Designing an antibody Fv against translation initiation factor 1A

The target was translation initiation factor 1A: MINKNKKKQNNPDNEEEQITEARVRFPKKGELFGIIESRLGCGRMNVICSDGKTRIGRVPGKFKRRLWLREADVVIIKKWEFQGDKKGDVLYKYRKSQIGFLKKKNYLKSLNL

The starting Fv, with VH and VL each numbered sequentially: VH: EVQLVESGGGLVQPGGSLRLSCAASGFTFSRNKMSWVRQAPGKGLEWVSVIFADGSTYYADSVKGRFTISRHNSKNTLYLQMNSLRAEDTAVYYCARFLLRIAVWGQGTTVTVSS VL: DIVMTQSPSFLSASVGDRVTITCRASQGINDNLLAWYQQKPGKAPKLLIYAASILQSGVPSRFSGSGSGTEFTLTISSLQPEDFATYYCQQLPTGGGSTFGQGTKLEIK

Here is the predicted structure of the unmutated complex.
Amino acid sequence: MINKNKKKQNNPDNEEEQITEARVRFPKKGELFGIIESRLGCGRMNVICSDGKTRIGRVPGKFKRRLWLREADVVIIKKWEFQGDKKGDVLYKYRKSQIGFLKKKNYLKSLNL
Amino acid sequence: EVQLVESGGGLVQPGGSLRLSCAASGFTFSRNKMSWVRQAPGKGLEWVSVIFADGSTYYADSVKGRFTISRHNSKNTLYLQMNSLRAEDTAVYYCARFLLRIAVWGQGTTVTVSS
Amino acid sequence: DIVMTQSPSFLSASVGDRVTITCRASQGINDNLLAWYQQKPGKAPKLLIYAASILQSGVPSRFSGSGSGTEFTLTISSLQPEDFATYYCQQLPTGGGSTFGQGTKLEIK
């Protein structure tokens, strides 16, 4: 008869496995997943996007002080209304743990990640 | 069909200089970072330098102050100016394009630094 | 500076063997910056694996990559005669330098 293990089952295992879709920002209408390929200068970057296109990405002025992008960062990019196949705004950078979740659930498959 | 073709290698005495060139085709050269990598005889690969599309440059410690990477975007050409050459700079020098999902190498050009 | 250390430096194996080559980074790296190359004598290296685990187009499916952070592996599930070569891992150049592992020479037994 085993009653000793009930206390252990209620504590730590759930916290490490509780990364859910509700905890991770997803692209909205007009937005895509992207990965930063290289910098171009003047705040511009090449971004490989989840629709298979590569875009010139920029950080909008209201985010410039908070978004410091490096190559291989996984991001959300919003297509421009005009030239949206070529240009977009980078709005968000994922943390390592969030990227792990997205890869595990195959959300980044279209980036070949 | 992306192609990189190196040239300018040869025999040079210690303390001498050479300029390597890499002719690039098949991609938008001005939007791409470009690297030099070398391989000494019988040895492994050694990264030498990179130039980014924004013009910023970085060097391995072994070549800082002696080598200068540059590019001419309208000619689709990458350069490596090598000054104060030493015997240990003897290698095959490759021009390379390293991206997240693509790596393209040239055929290499041989530099021999010897008395 | 990140040092990439491969093991083993030499590997002797027979056709049909399963082999594993390990690349260890001196500190954690972004997995998307890790590549594997094959090099045959007198030739430029050829990309096999990018982003630690993604097979390059045209590379046989017997090649695979795995690992994250500081430890990465290249596996060949059943060696073929054309697989005898030298293998390198690389951390790609970003806002700084790039490094290669010292190489692993795979020879026929």

All structures and binding effects described here are computed predictions, not experimental results.

1. VH F52->H/VH S56->Q/VL P93->I made predicted binding far weaker. In CDR-H2, F52 had rested against target R39 and S56 had hydrogen-bonded to it, while VL P93 only grazed target E71. The variant could not be placed reliably, so disruption around R39 was only a possible cause.

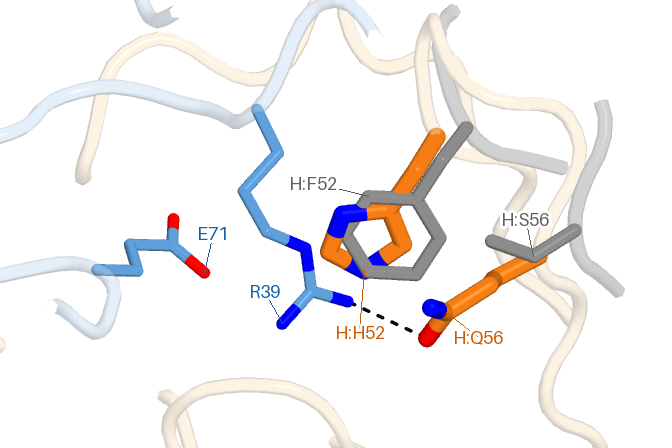
VH F52->H/VH S56->Q near target R39 and E71, with old side chains gray, new ones orange and target residues blue. Each close-up shows one of several predicted models, with close polar atoms joined by dashes; the text follows the consensus of the predictions, so the two can differ.

2. With VH R31->K/VH A53->G, predicted affinity fell. R31 in CDR-H1 had contacted target L40 and I56, and its backbone had hydrogen-bonded to target N46. Lysine kept only L40 and lay near the like-charged target R44. G53 exchanged contact with L40 for a backbone hydrogen bond to target R39, but VH Y58 lost its bond to that arginine.

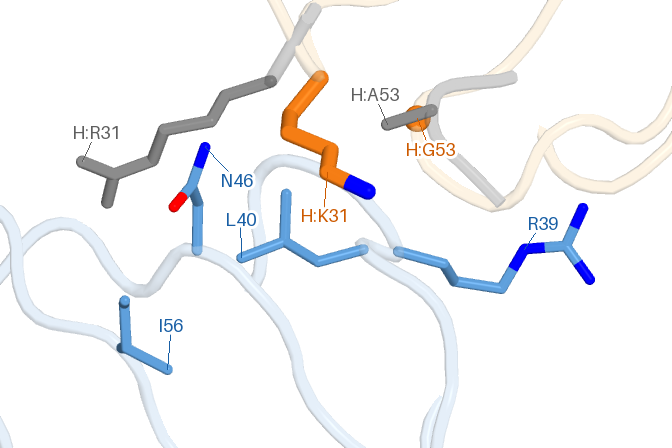
VH R31->K/VH A53->G with target R39, L40, N46 and I56.

3. VH D54->W/VH Y58->F/VL D31->L was predicted to impair binding severely, and no dependable pose emerged. The edits removed the carboxylate that formed a salt bridge with target R39 and the hydroxyl that hydrogen-bonded to it. These losses probably mattered more than VL D31, which only brushed target K103.

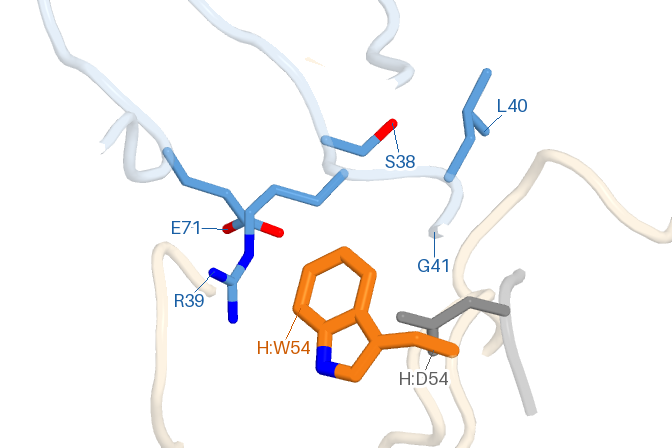
VH D54->W beside target S38, R39, L40, G41 and E71.

4. VH L100->V/VL D31->M/VL G95->L gave a poorer predicted binder. Valine in CDR-H3 retained contact with target I35, E37 and A72, and M31 stayed marginal. VL L95 now pressed against target R39, while VH F52, D54 and Y58 lost contacts with it, suggesting that the leucine intruded on their site.

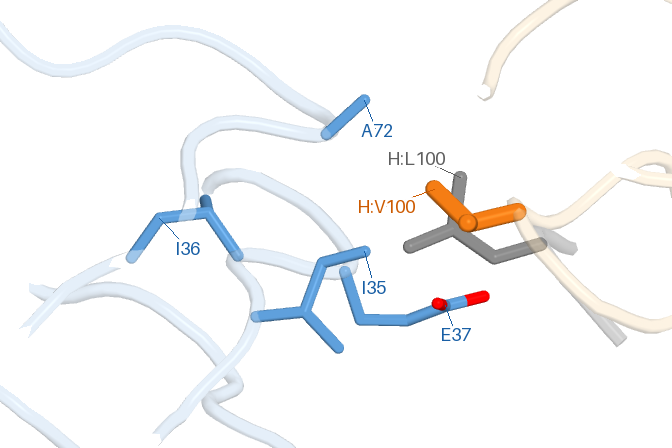
VH L100->V among target I35, I36, E37 and A72.

5. VH A53->D/VH L99->A/VL N32->R was far less likely to bind, by the model. Its pose was uncertain, so any explanation was tentative. The edits put a charge where A53 had met the hydrophobic target L40, shortened the side chain touching target E37, and replaced a hydrogen-bond partner of target K103 with a potentially repulsive arginine.

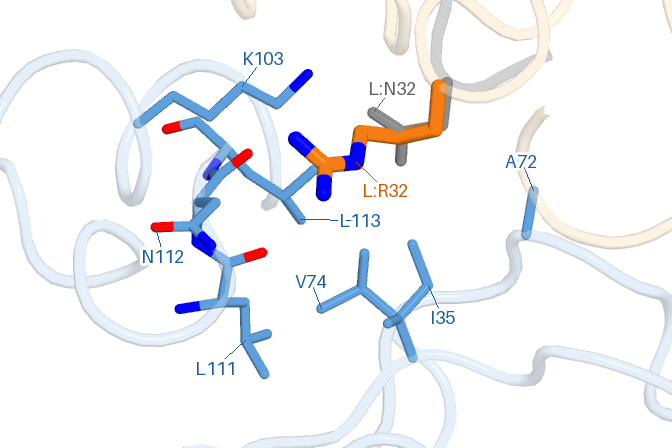
VL N32->R, overlaid on the incumbent's pose, near target I35, A72, V74 and K103.

6. Predicted affinity dropped sharply with VH D54->S/VH S56->W/VH Y58->I. Each original side chain had made a salt bridge or hydrogen bond with target R39. The model found no convincing complex, consistent with that arginine needing oxygen-bearing partners at the right distance.

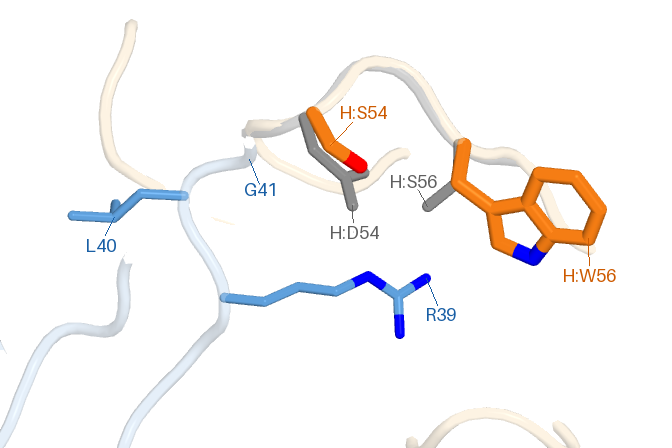
VH D54->S/VH S56->W, overlaid on the incumbent's pose, with target R39, L40 and G41.

7. VH K33->D/VL N32->V/VL P93->E made predicted binding much weaker and left the pose unresolved. K33 had formed a salt bridge with target E71, so acids at VH 33 and VL 93 may have turned attraction into repulsion. Valine also could not reproduce the hydrogen bond from VL N32 to target K103.

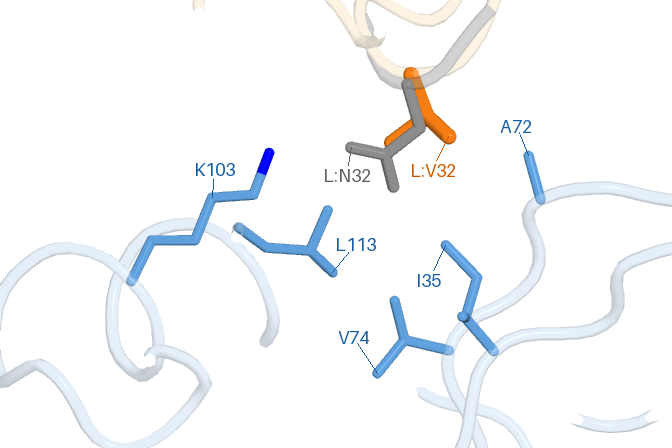
VL N32->V, overlaid on the incumbent's pose, near target I35, A72, V74 and K103.

8. VH R101->Q/VL N32->F was predicted to improve binding and became the incumbent. The phenylalanine in CDR-L1 gave up the hydrogen bond to target K103 but spread across target I35, A72, V74, I99, K103 and L113, a largely hydrophobic patch suited to a broad ring. VH Q101 traded contact with target I48 for a hydrogen bond to the backbone of target L111. Either edit could have contributed.

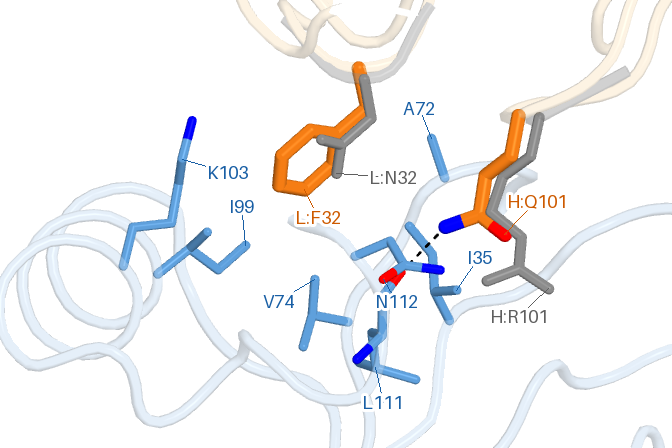
VL N32->F/VH R101->Q with target I35, A72, V74, I99, K103 and L111.

9. VH A53->I/VL F32->M/VL L33->E produced a far poorer predicted binder with no trustworthy pose. It removed the new ring, added bulk beside target L40 and introduced a charge where VL L33 had contacted target A72. All were plausible liabilities, but their effects could not be separated.

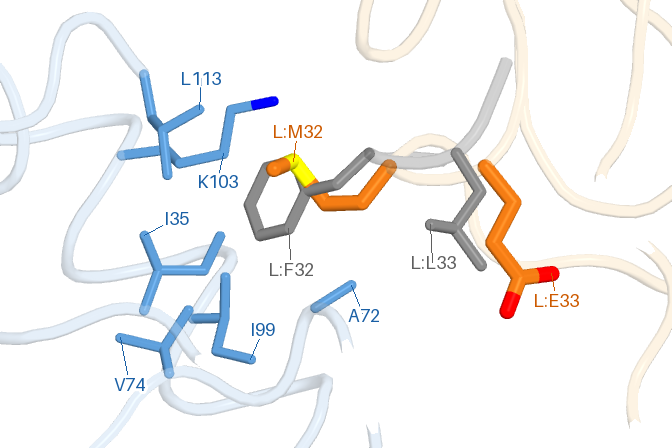
VL F32->M/VL L33->E, overlaid on the incumbent's pose, near target I35, A72, V74 and I99.

10. Predicted affinity rose with VH T28->D/VH F52->Y/VL I54->T, and all were carried forward. Y52 kept the ring against target R39 and E71 and added a hydrogen bond to E71. VL T54 left target L113 to hydrogen-bond with the backbone of target N112. VL Y50 also reached N112, and the VL G95 backbone bonded to E71. The added polar contacts probably helped, whereas VH 28 made no lasting contact before or after.

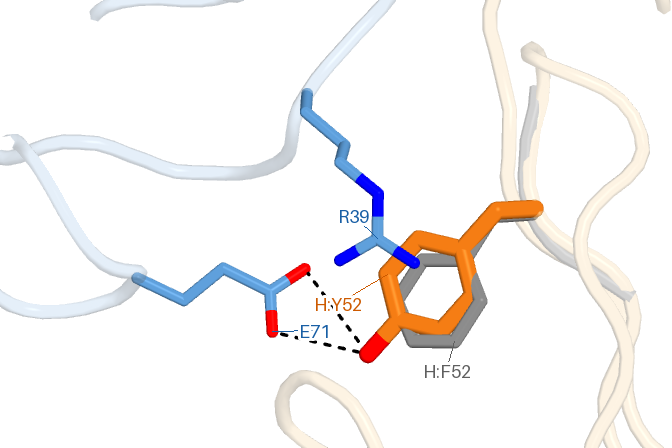
VH F52->Y with target R39 and E71.

11. VH L100->V/VL N30->D/VL Y50->A weakened predicted binding. V100 kept target I35 but lost E37 and A72. Removing the framework tyrosine ended its contact with target N112, and VL T54 lost its bond there too. With VL 30 marginal in both forms, the two smaller side chains were the likelier cause.

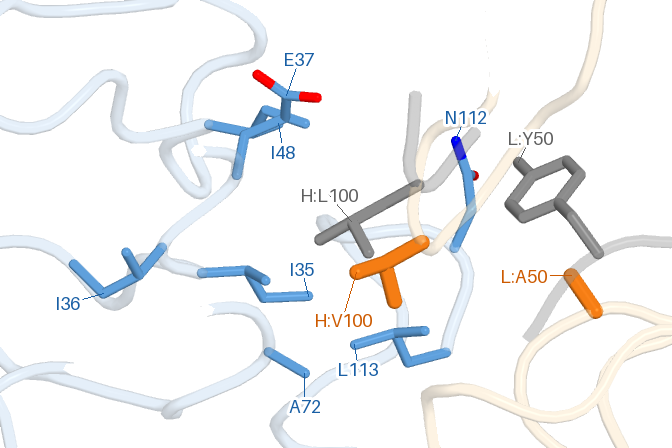
VH L100->V/VL Y50->A near target I35, E37, A72 and N112.

12. VH Y52->L/VL T54->Y/VL G95->R was predicted to impair binding greatly. L52 left target R39 and scarcely reached E71, while VL R95 brought positive charge up against R39. VH D54 lost its salt bridge and VH S56 its hydrogen bond. New bonds from VL Y54 and Y50 to the target's C-terminal backbone apparently could not compensate.

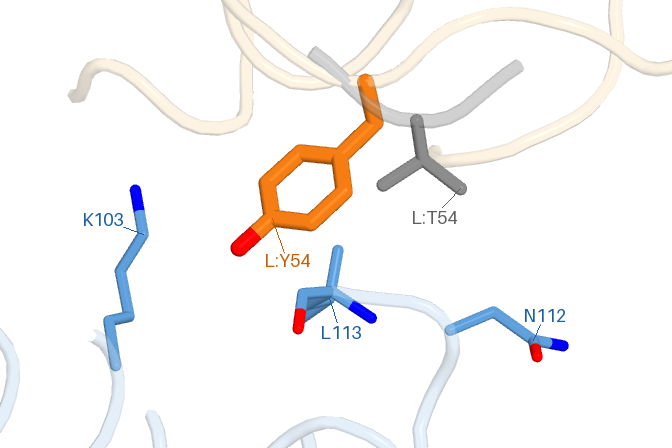
VL T54->Y beside target K103, N112 and L113.

13. VH N32->S/VH L99->G/VL T94->S was more likely to bind, by the model, and became the incumbent. VH 32 stayed clear of the target, G99 gave up most of the contact with target E37, and VL S94 still touched target E71. These contacts did not explain the gain.

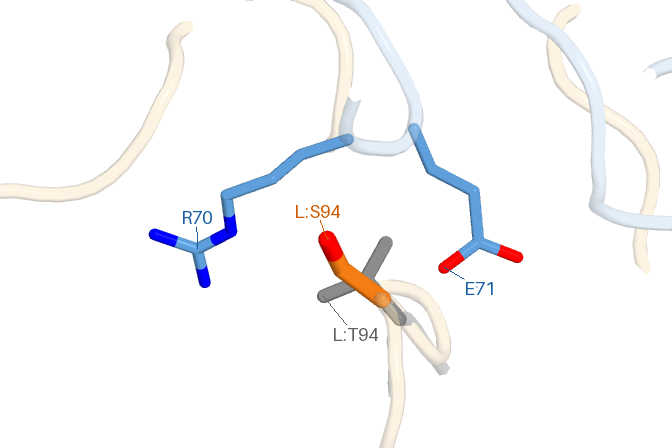
VL T94->S beside target R70 and E71.

14. For VH D54->S/VH L100->F/VL S94->Y, predicted affinity fell steeply. Serine lost the salt bridge to target R39, and F100 no longer touched target I48 or A72. VL Y94 gained a hydrogen bond to target R70, but VH Y52 came away from both R39 and E71, suggesting a wider loosening of CDR-H2.

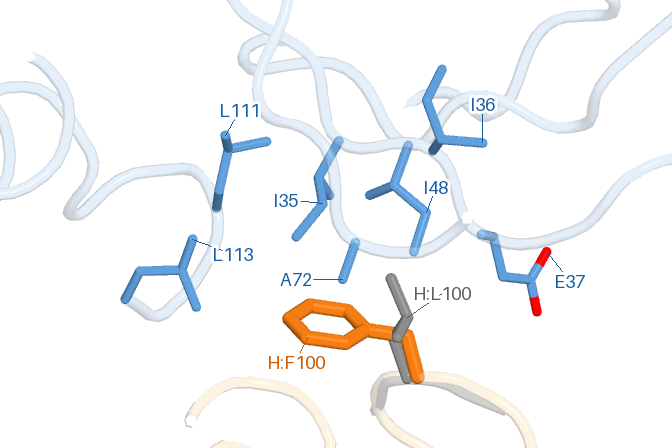
VH L100->F among target I35, E37, I48 and A72.

15. VH R31->L/VH Q101->I/VL F32->A gave weaker predicted binding. L31 held target L40 but lost I56 and N46, and I101 lost the bond to the target L111 backbone. Alanine largely vacated the hydrophobic patch that VL F32 had covered. A new salt bridge between VL D31 and target K103 seemed insufficient to offset these losses.

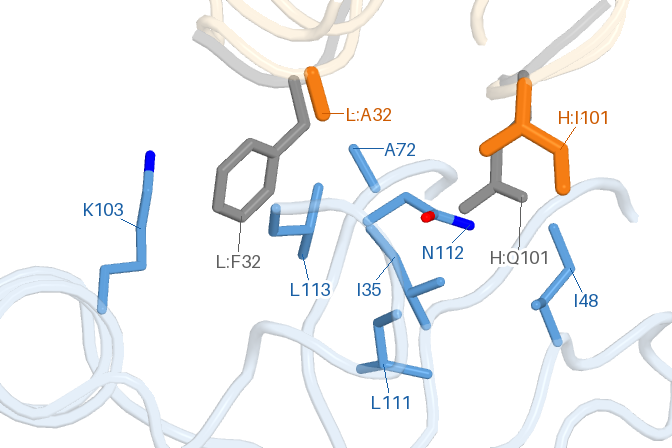
VL F32->A/VH Q101->I near target I35, I48, A72 and L111.

16. VH L100->Y/VL L33->I was a poorer predicted binder. Tyrosine reached target L113 and hydrogen-bonded to the L111 backbone but abandoned E37 and A72, and VL I33 also drew back from A72. Although VH K33 and Q101 gained hydrogen bonds, VH Y52 lost target E71. The larger ring may have shifted the fit.

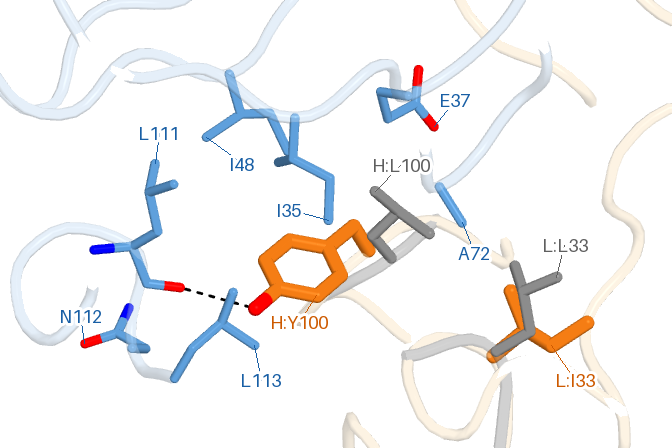
VH L100->Y/VL L33->I with target I35, E37, I48, A72, L111 and L113.

17. VH Y52->R/VH A53->W was much less likely to bind, by the model. R52 made no stable contact, perhaps repelled by target R39. W53 lay against target L40 and G41, but VH R31 lost L40 and I56, and VH D54 lost close contact with R39, as might follow from crowding.

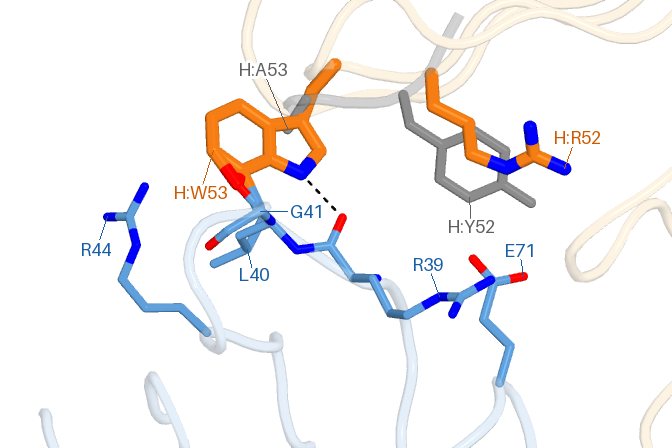
VH A53->W/VH Y52->R near target R39, L40, G41, R44 and E71.

18. With VH D54->N/VL F32->M, predicted binding was far weaker. Asparagine resembles aspartate in shape but lacks its charge, and the salt bridge to target R39 vanished, along with the contacts that VH Y52 and S56 had made there. Methionine touched target I35, A72 and L113 but missed V74 and I99. Either loss could have driven the decline.

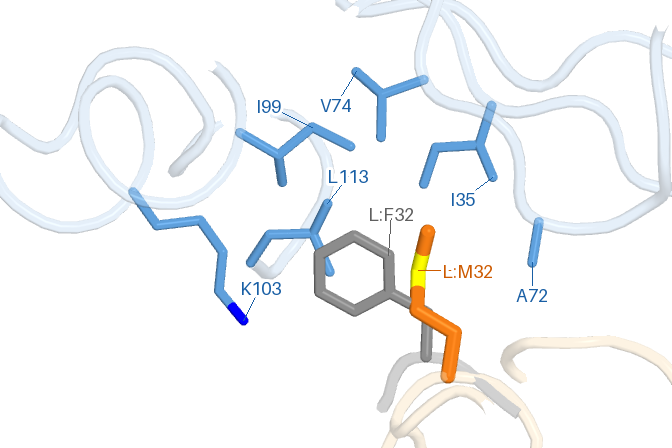
VL F32->M among target I35, A72, V74, I99, K103 and L113.

The best design was the incumbent from trial 13, a far better predicted binder than the start, with a confidently modelled interface. It carried VH T28->D/VH N32->S/VH F52->Y/VH L99->G/VH R101->Q and VL N32->F/VL I54->T/VL T94->S.

Its sequence was: VH: EVQLVESGGGLVQPGGSLRLSCAASGFDFSRSKMSWVRQAPGKGLEWVSVIYADGSTYYADSVKGRFTISRHNSKNTLYLQMNSLRAEDTAVYYCARFGLQIAVWGQGTTVTVSS VL: DIVMTQSPSFLSASVGDRVTITCRASQGINDFLLAWYQQKPGKAPKLLIYAASTLQSGVPSRFSGSGSGTEFTLTISSLQPEDFATYYCQQLPSGGGSTFGQGTKLEIK

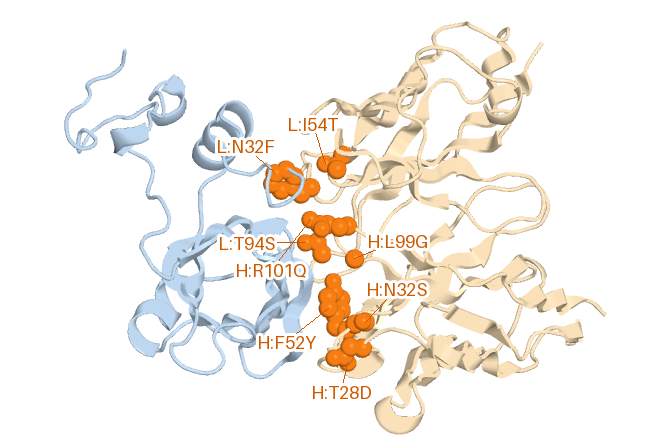
The final complex, with the target pale blue, the binder pale orange and side chains that differ from the start as orange spheres.

Because edits always came in groups, the preferences at single positions remain inferences. The predictions favor surrounding target R39 with an acid at VH 54, hydroxyls at VH 56 and 58, and an aromatic ring at VH 52. Tyrosine there also bonds to target E71, which pairs with VH K33. On the hydrophobic surface, they favor phenylalanine at VL 32 over target I35, V74, I99 and L113, leucine at VH 100 against I35, I48 and A72, and leucine at VL 33 beside A72. VH R31 and the small VH A53 suit target L40, while the polar VH Q101 and VL T54 bond to the backbone of target L111 and N112, supported by VL Y50.

The predictions disfavor removing the charge at VH 54, bringing positive charge near target R39 or acids near target E71, and adding bulk at VH 53 or VL 95. They also disfavor smaller or aromatic replacements for VH L100, and giving up the ring at VL 32.